# Mutations in a minibinder against a Rhizobiaceae DUF982 protein

The site addressed here, on a DUF982 domain-containing protein from Rhizobiaceae, poses a problem of mixed chemistry. Its helices expose methionine, isoleucine and leucine side chains among arginines and glutamates, so a binder has to cover nonpolar surface while accommodating charges of both signs.

Target sequence: MSKWKTPVELTLDSTNHQTVHGPYAAAMLLMISWPTQNGKERERAERMCLKAVNERIDAADAREAFLSAIEEAGLTLESRGTDPLAA

Starting minibinder, 69 residues: PRGLSLAERKRRFRRIAKEMAGSYIASKQAAGANLTAEDVRRKREQLDRHIAEIQADPELFEEMDEILD

Here is the predicted structure of the unmutated complex.
């Protein structure tokens, strides 16, 4: 249960396109490849994604936190984003 | 408690974080990512700085350490 039904597609810098399939990959991007420092949404997303990896929370809640961190960093989403019909 | 000092918990947290990042980077390389040695070094440096920021904030460190425990 460590995967998202709808992956998150984003561009990190210029040509660095990433397809993120779950909270583990999201946590790694936040920790080792993130373009901003000291962001509140970045920190929250790290905690939420790691909690989801440990199955302590719903992976969908971690996905929402990751999207907020992307918005905070000003990064470009490439996909359709959230698909509520897949619920 | 469990017998781990604060210093021991900080070392364990750093070790776990570095192992996760190392496994992730290796996985991306095996999948064909074009990561140079310089790219890997920069990612590890970012991790080192980020770990230091976490460990310098006692409340944040306790939350993150508990999550990775």

All structures and outcomes here are computed predictions, and none is a laboratory measurement.

At the start, binder helices 1 and 2 lie against the region of target M28, M31 and I32, while helix 3 meets target R47, L50 and K51. Each trial mutates the parent sequence, meaning the best design up to that point, and is compared with it.

## Trial 1: Q46R

Binder Q46, in helix 2, rests on target I32 and S33 and hydrogen-bonds to the backbone of S33 and W34. After Q46R, the binder is predicted to hold the target more tightly than the parent sequence does, and the mutation is carried forward.

Arginine keeps only the I32 contact and the W34 bond. Elsewhere, binder M20 reaches target L50 and binder M64 reaches target E46, while binder Y24 leaves target Y24. The gain may reflect this resettling, since the local contacts do not explain it.

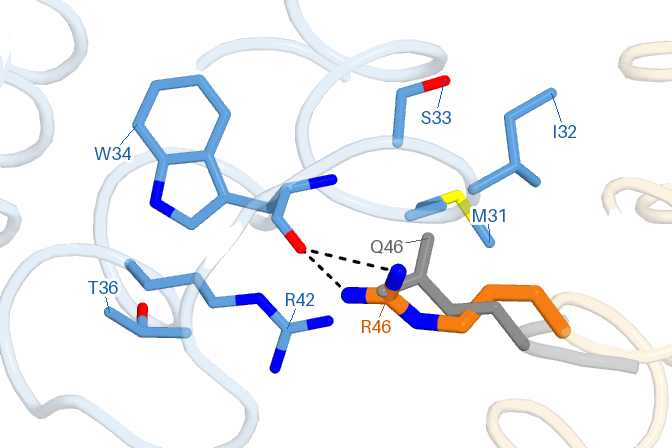
Q46R beside target M31, I32, S33, W34, T36 and R42, with the old side chain gray, the new one orange and target residues blue. These views use one predicted model apiece and draw its polar contacts as dashes; a bond that most other predictions lack is treated as absent in the text.

## Trial 2: K43M

Binder K43, in helix 2, touches target I32 and hydrogen-bonds to S33. The K43M variant is no different from the parent sequence in predicted binding and is set aside. Methionine retains the I32 contact alone, suggesting that the S33 bond is dispensable.

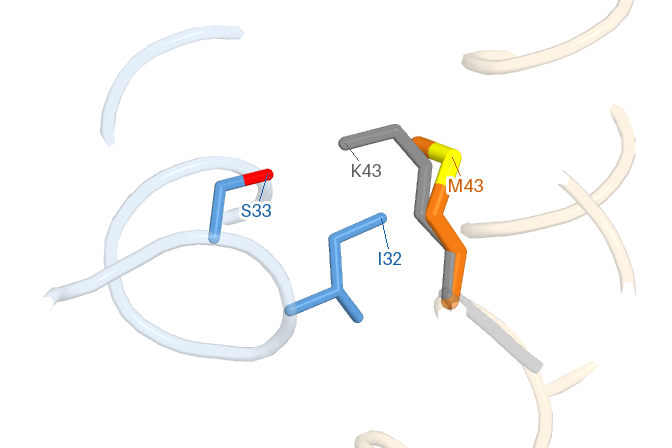
K43M beside target I32 and S33.

## Trial 3: E66D

In the parent sequence, binder E66 of helix 3 forms a backbone hydrogen bond with target R56. Against the target, the E66D form is expected to perform on a par with the parent sequence, which stays in place. Aspartate keeps the bond and adds a salt bridge to R56, without evident benefit.

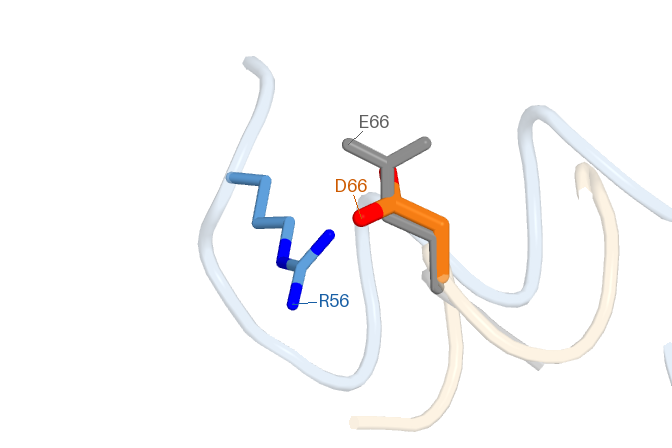
E66D beside target R56.

## Trial 4: L47A

Binder L47, in helix 2, lies against target I32. From the prediction, it seems that the L47A variant binds far less strongly than the parent sequence, and it is dropped. No reliable bound arrangement emerges. Alanine probably leaves a gap where leucine covers nonpolar surface.

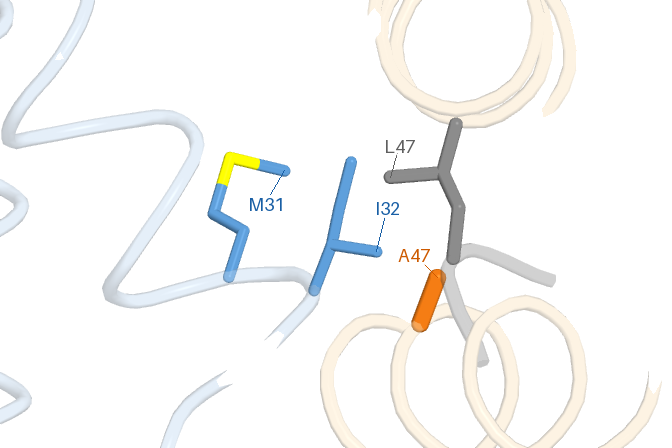
L47A beside target M31 and I32.

## Trial 5: M64F

Binder M64, in helix 3, contacts target E46 and R47. Per the model, binding after M64F moves downward relative to the parent sequence, so methionine stays.

Phenylalanine keeps both contacts and adds target L50, while the hydrogen bond from binder R46 moves from the backbone of target W34 to that of S33. The contacts offer no clear explanation, though a rigid ring may fit less comfortably than a flexible chain.

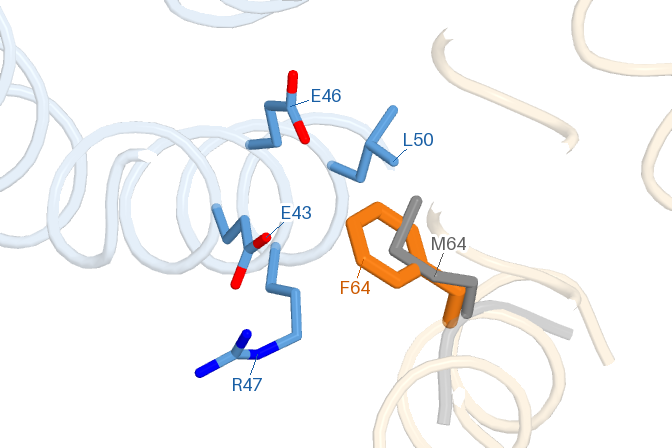
M64F beside target E43, E46, R47 and L50.

## Trial 6: I67F/D69S

Binder I67, in helix 3, sits among target R47, L50 and K51 and has a backbone hydrogen bond with N54. The binder's terminal D69 has one with target R56. For binding to the target, I67F/D69S is predicted to be very harmful, and neither mutation is kept.

The model cannot place this binder with confidence. The ring may crowd the space that isoleucine occupies, but the effects of the two mutations cannot be separated.

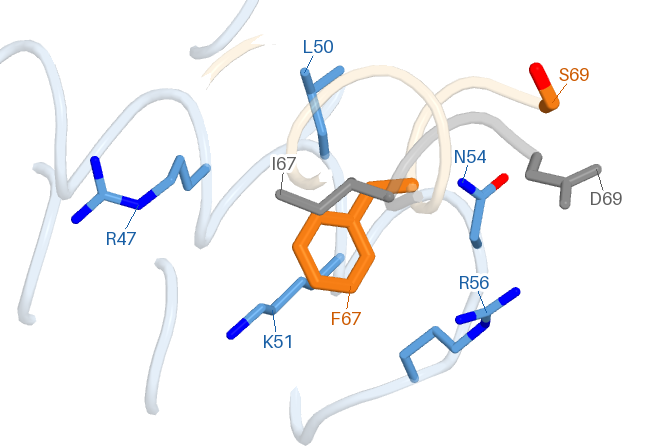
I67F/D69S beside target R47, L50, K51, N54 and R56.

## Trial 7: L47Y

Tyrosine replaces binder L47, the helix 2 leucine that meets target I32. After L47Y, the binder is predicted to hold the target far more loosely than the parent sequence does, so leucine remains.

Again the complex has no dependable geometry. Together with L47A, this suggests a closely fitted position where alanine is too small and tyrosine too bulky or polar.

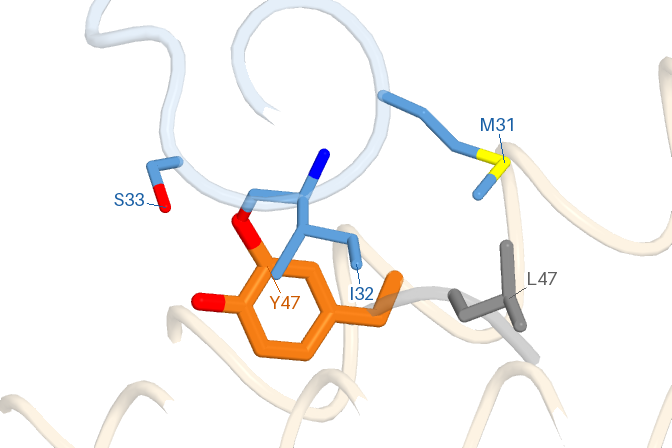
L47Y beside target M31, I32 and S33.

## Trial 8: Y24F/E63R

Binder Y24, in helix 1, covers target A25, M28 and I32. Binder E63, in helix 3, lies along target R47 and forms a salt bridge with it. Against the target, the Y24F/E63R form is computed to perform far worse than the parent sequence and is discarded.

The binder docks differently, with its F24 on target S33 and its R63 touching target V53 and pairing with E55. Repulsion from target R47 is a plausible cause, but the missing tyrosine hydroxyl may also matter.

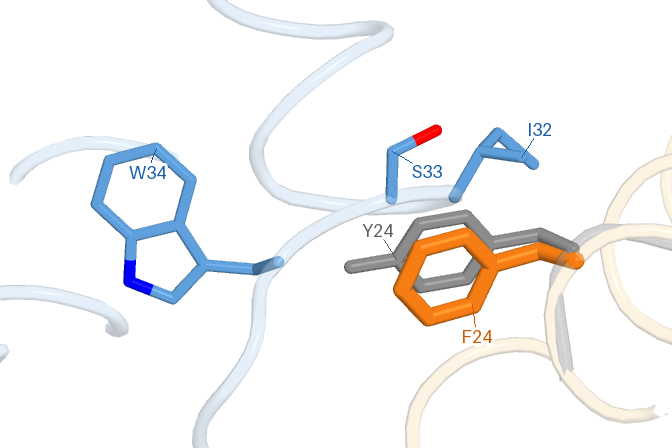
Y24F beside target I32, S33 and W34, with the old binder superimposed on the new pose.

## Trial 9: D69F

Binder D69, just beyond helix 3, makes a backbone hydrogen bond with target R56. In the model, the D69F variant seems to bind less strongly than the parent sequence, and it is not retained. Phenylalanine finds no lasting target contact. A small acidic residue probably suits the neighbourhood of this arginine better than an aromatic ring does.

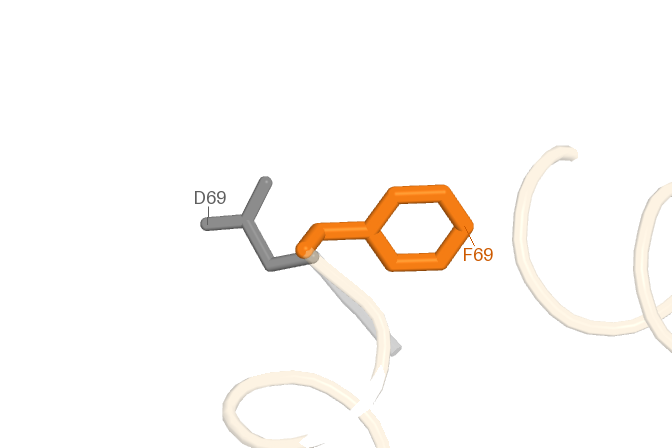
D69F, with no target residue near enough to be drawn.

## Trial 10: A17L/K43M

Binder A17, in helix 1, has no consistent target contact, while binder K43 touches target I32 and hydrogen-bonds to S33. Per the model, binding after A17L/K43M moves upward relative to the parent sequence, and both mutations are carried forward.

L17 now reaches target M31, and M43 stays on target I32. Because K43M alone makes little difference in the same background, the new nonpolar contact from leucine is the likely source of the gain, although the two mutations could cooperate.

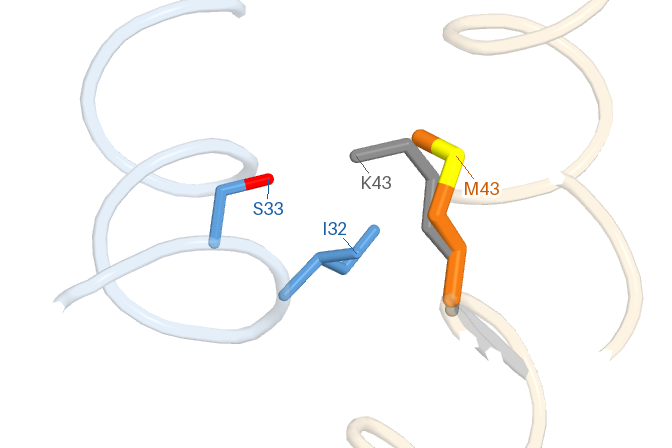
K43M beside target I32 and S33.

## Trial 11: K28L

Binder K28, in helix 1, hydrogen-bonds to target Q18. For predicted binding, K28L is inconsequential, and the parent sequence stands. Leucine makes no persistent contact with the target, so the Q18 bond appears to contribute little.

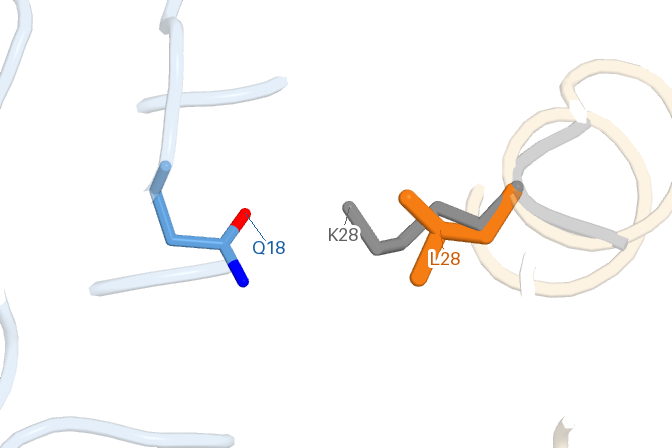
K28L beside target Q18.

## Trial 12: R46E/I67V

Binder R46 touches target I32 and S33, bonds to the W34 backbone and lies near the like charge of target R42. Binder I67 contacts target R47, L50 and K51, with a backbone bond to N54. After R46E/I67V, the binder is expected to hold the target about as tightly as the parent sequence does, and the pair is not adopted.

Glutamate removes the like-charge pairing but keeps only the I32 contact. Valine preserves the contacts of isoleucine and adds a backbone bond with target R56. Both mutations may be tolerated, or their effects may cancel.

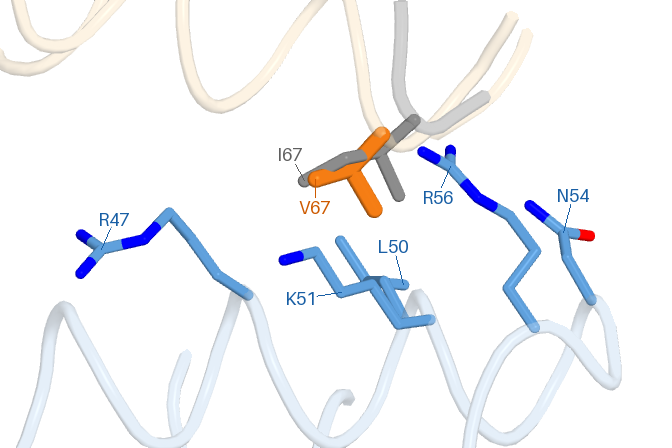
I67V beside target R47, L50, K51, N54 and R56.

## Trial 13: H50R

Binder H50, in helix 2, rests on target M31 and E46 and hydrogen-bonds to the latter. The H50R variant is predicted to be a stronger binder than the parent sequence and takes its place.

Arginine keeps the M31 contact, lies against target R42 and forms a salt bridge with target E46. That pairing probably outweighs both the nearby positive charge of R42 and the loss of the bond between binder R46 and target W34.

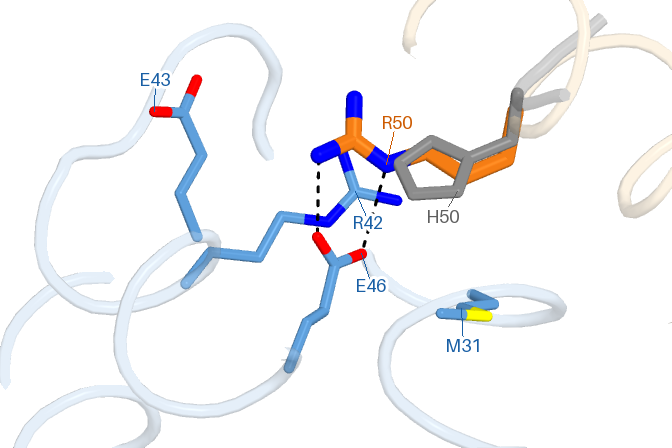
H50R beside target M31, R42, E43 and E46.

## Trial 14: K18R/E66R

Binder K18, in helix 1, has no stable target contact, and binder E66 has its backbone bond with target R56. Against the target, the K18R/E66R form is modelled as performing on a par with the parent sequence and is not kept.

R18 also stays out of contact, and R66 retains the bond. An interaction through the backbone would plausibly survive such a charge reversal.

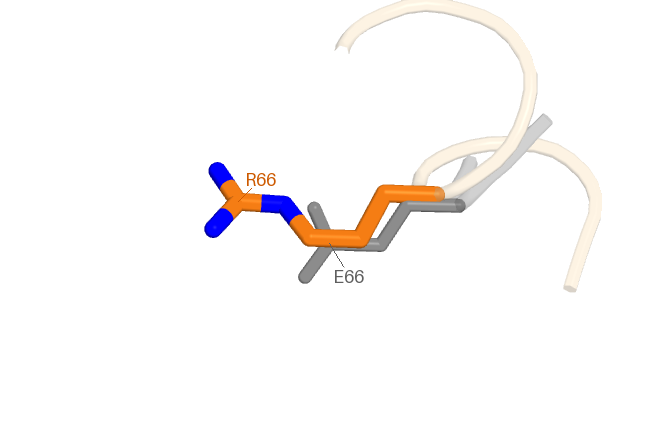
E66R, with no target residue near enough to be drawn.

## Trial 15: E66Y

Tyrosine replaces binder E66, whose link to target R56 is a backbone hydrogen bond. It seems from the prediction that the E66Y variant binds about as strongly as the parent sequence, which is retained. The bond persists and the ring finds no additional partner, which may explain the lack of effect.

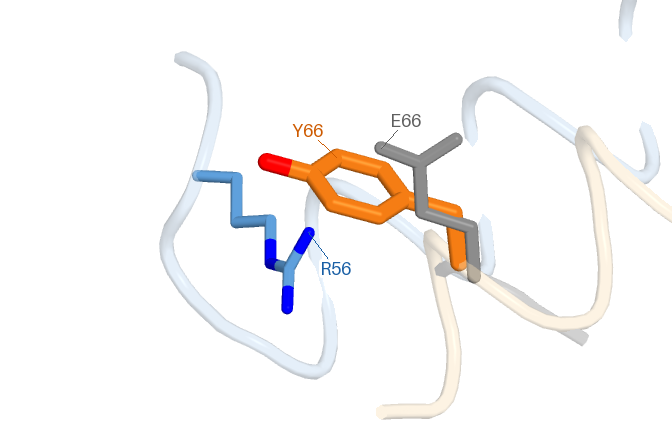
E66Y beside target R56.

## Trial 16: Y24S

Binder Y24, in helix 1, now rests on target A25 and M28. Per the model, binding after Y24S moves sharply downward relative to the parent sequence, so tyrosine stays.

The binder shifts, and serine hydrogen-bonds to target S33. Although new contacts form elsewhere, binder L17 loses target M31, and binder M20 loses target L50 and its backbone bond with target Y24. The large ring probably helps hold helix 1 in position.

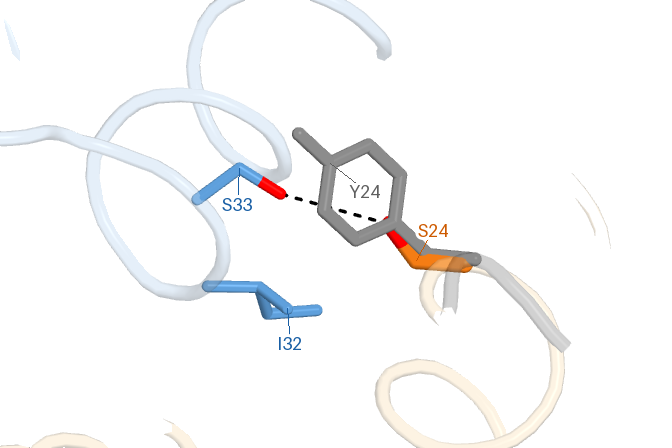
Y24S beside target I32 and S33, with the old binder superimposed on the new pose.

## Trial 17: E66Q

Glutamine removes the charge of binder E66, which shares a backbone bond with target R56. For binding to the target, E66Q is predicted to be inconsequential, and the parent sequence is unchanged. The bond survives, as it does with aspartate, arginine and tyrosine, suggesting that the side chain matters little here.

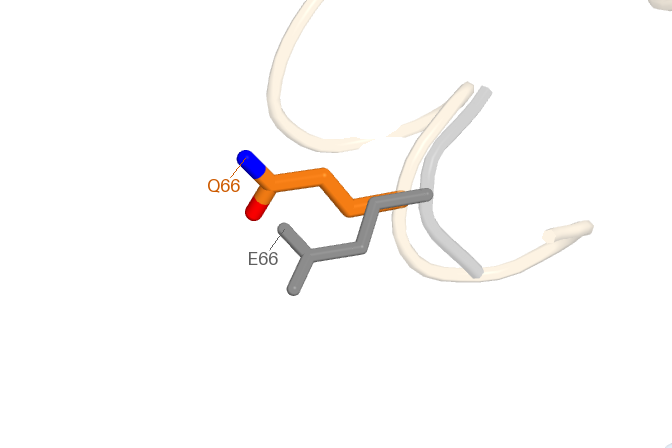
E66Q, with no target residue near enough to be drawn.

## The resulting design: A17L/K43M/Q46R/H50R

The best design overall comes from trial 13. It is predicted to bind far more strongly than the starting design, and its interface is modelled with confidence.

Final sequence: PRGLSLAERKRRFRRILKEMAGSYIASKQAAGANLTAEDVRRMRERLDRRIAEIQADPELFEEMDEILD

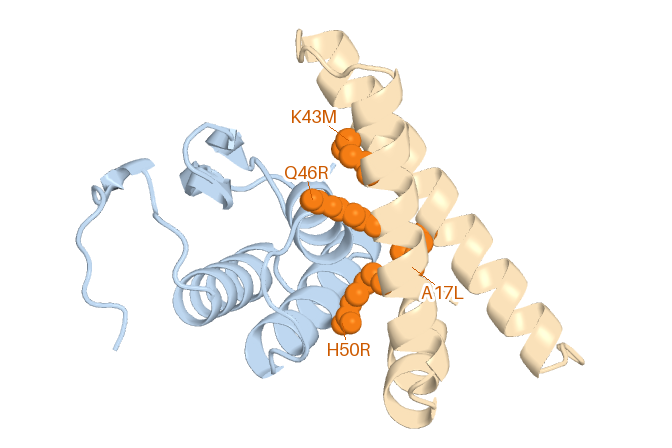
The whole final complex, with the target pale blue, the binder pale orange and the side chains that differ from the start as orange spheres.

## What the predictions favor at this site

The predictions favor well-fitted nonpolar cover for target M28, M31 and I32. Binder L17, M20, Y24 and L47 supply it, with the clearest support for leucine at 47 and tyrosine at 24. Among the binder's charged residues, arginine is preferred to histidine at 50, where it pairs with target E46, and to glutamine at 46, for less clear reasons. On helix 3, the favored arrangement has glutamate at 63 opposite target R47, methionine at 64, and a branched aliphatic residue at 67 against target L50, although 63 and 67 are tested only in double mutants.

Binder positions 28, 43 and 66 tolerate the substitutions tried. The predictions argue against alanine or tyrosine at 47, serine at 24, phenylalanine at 64 or 69, and the combinations Y24F/E63R and I67F/D69S.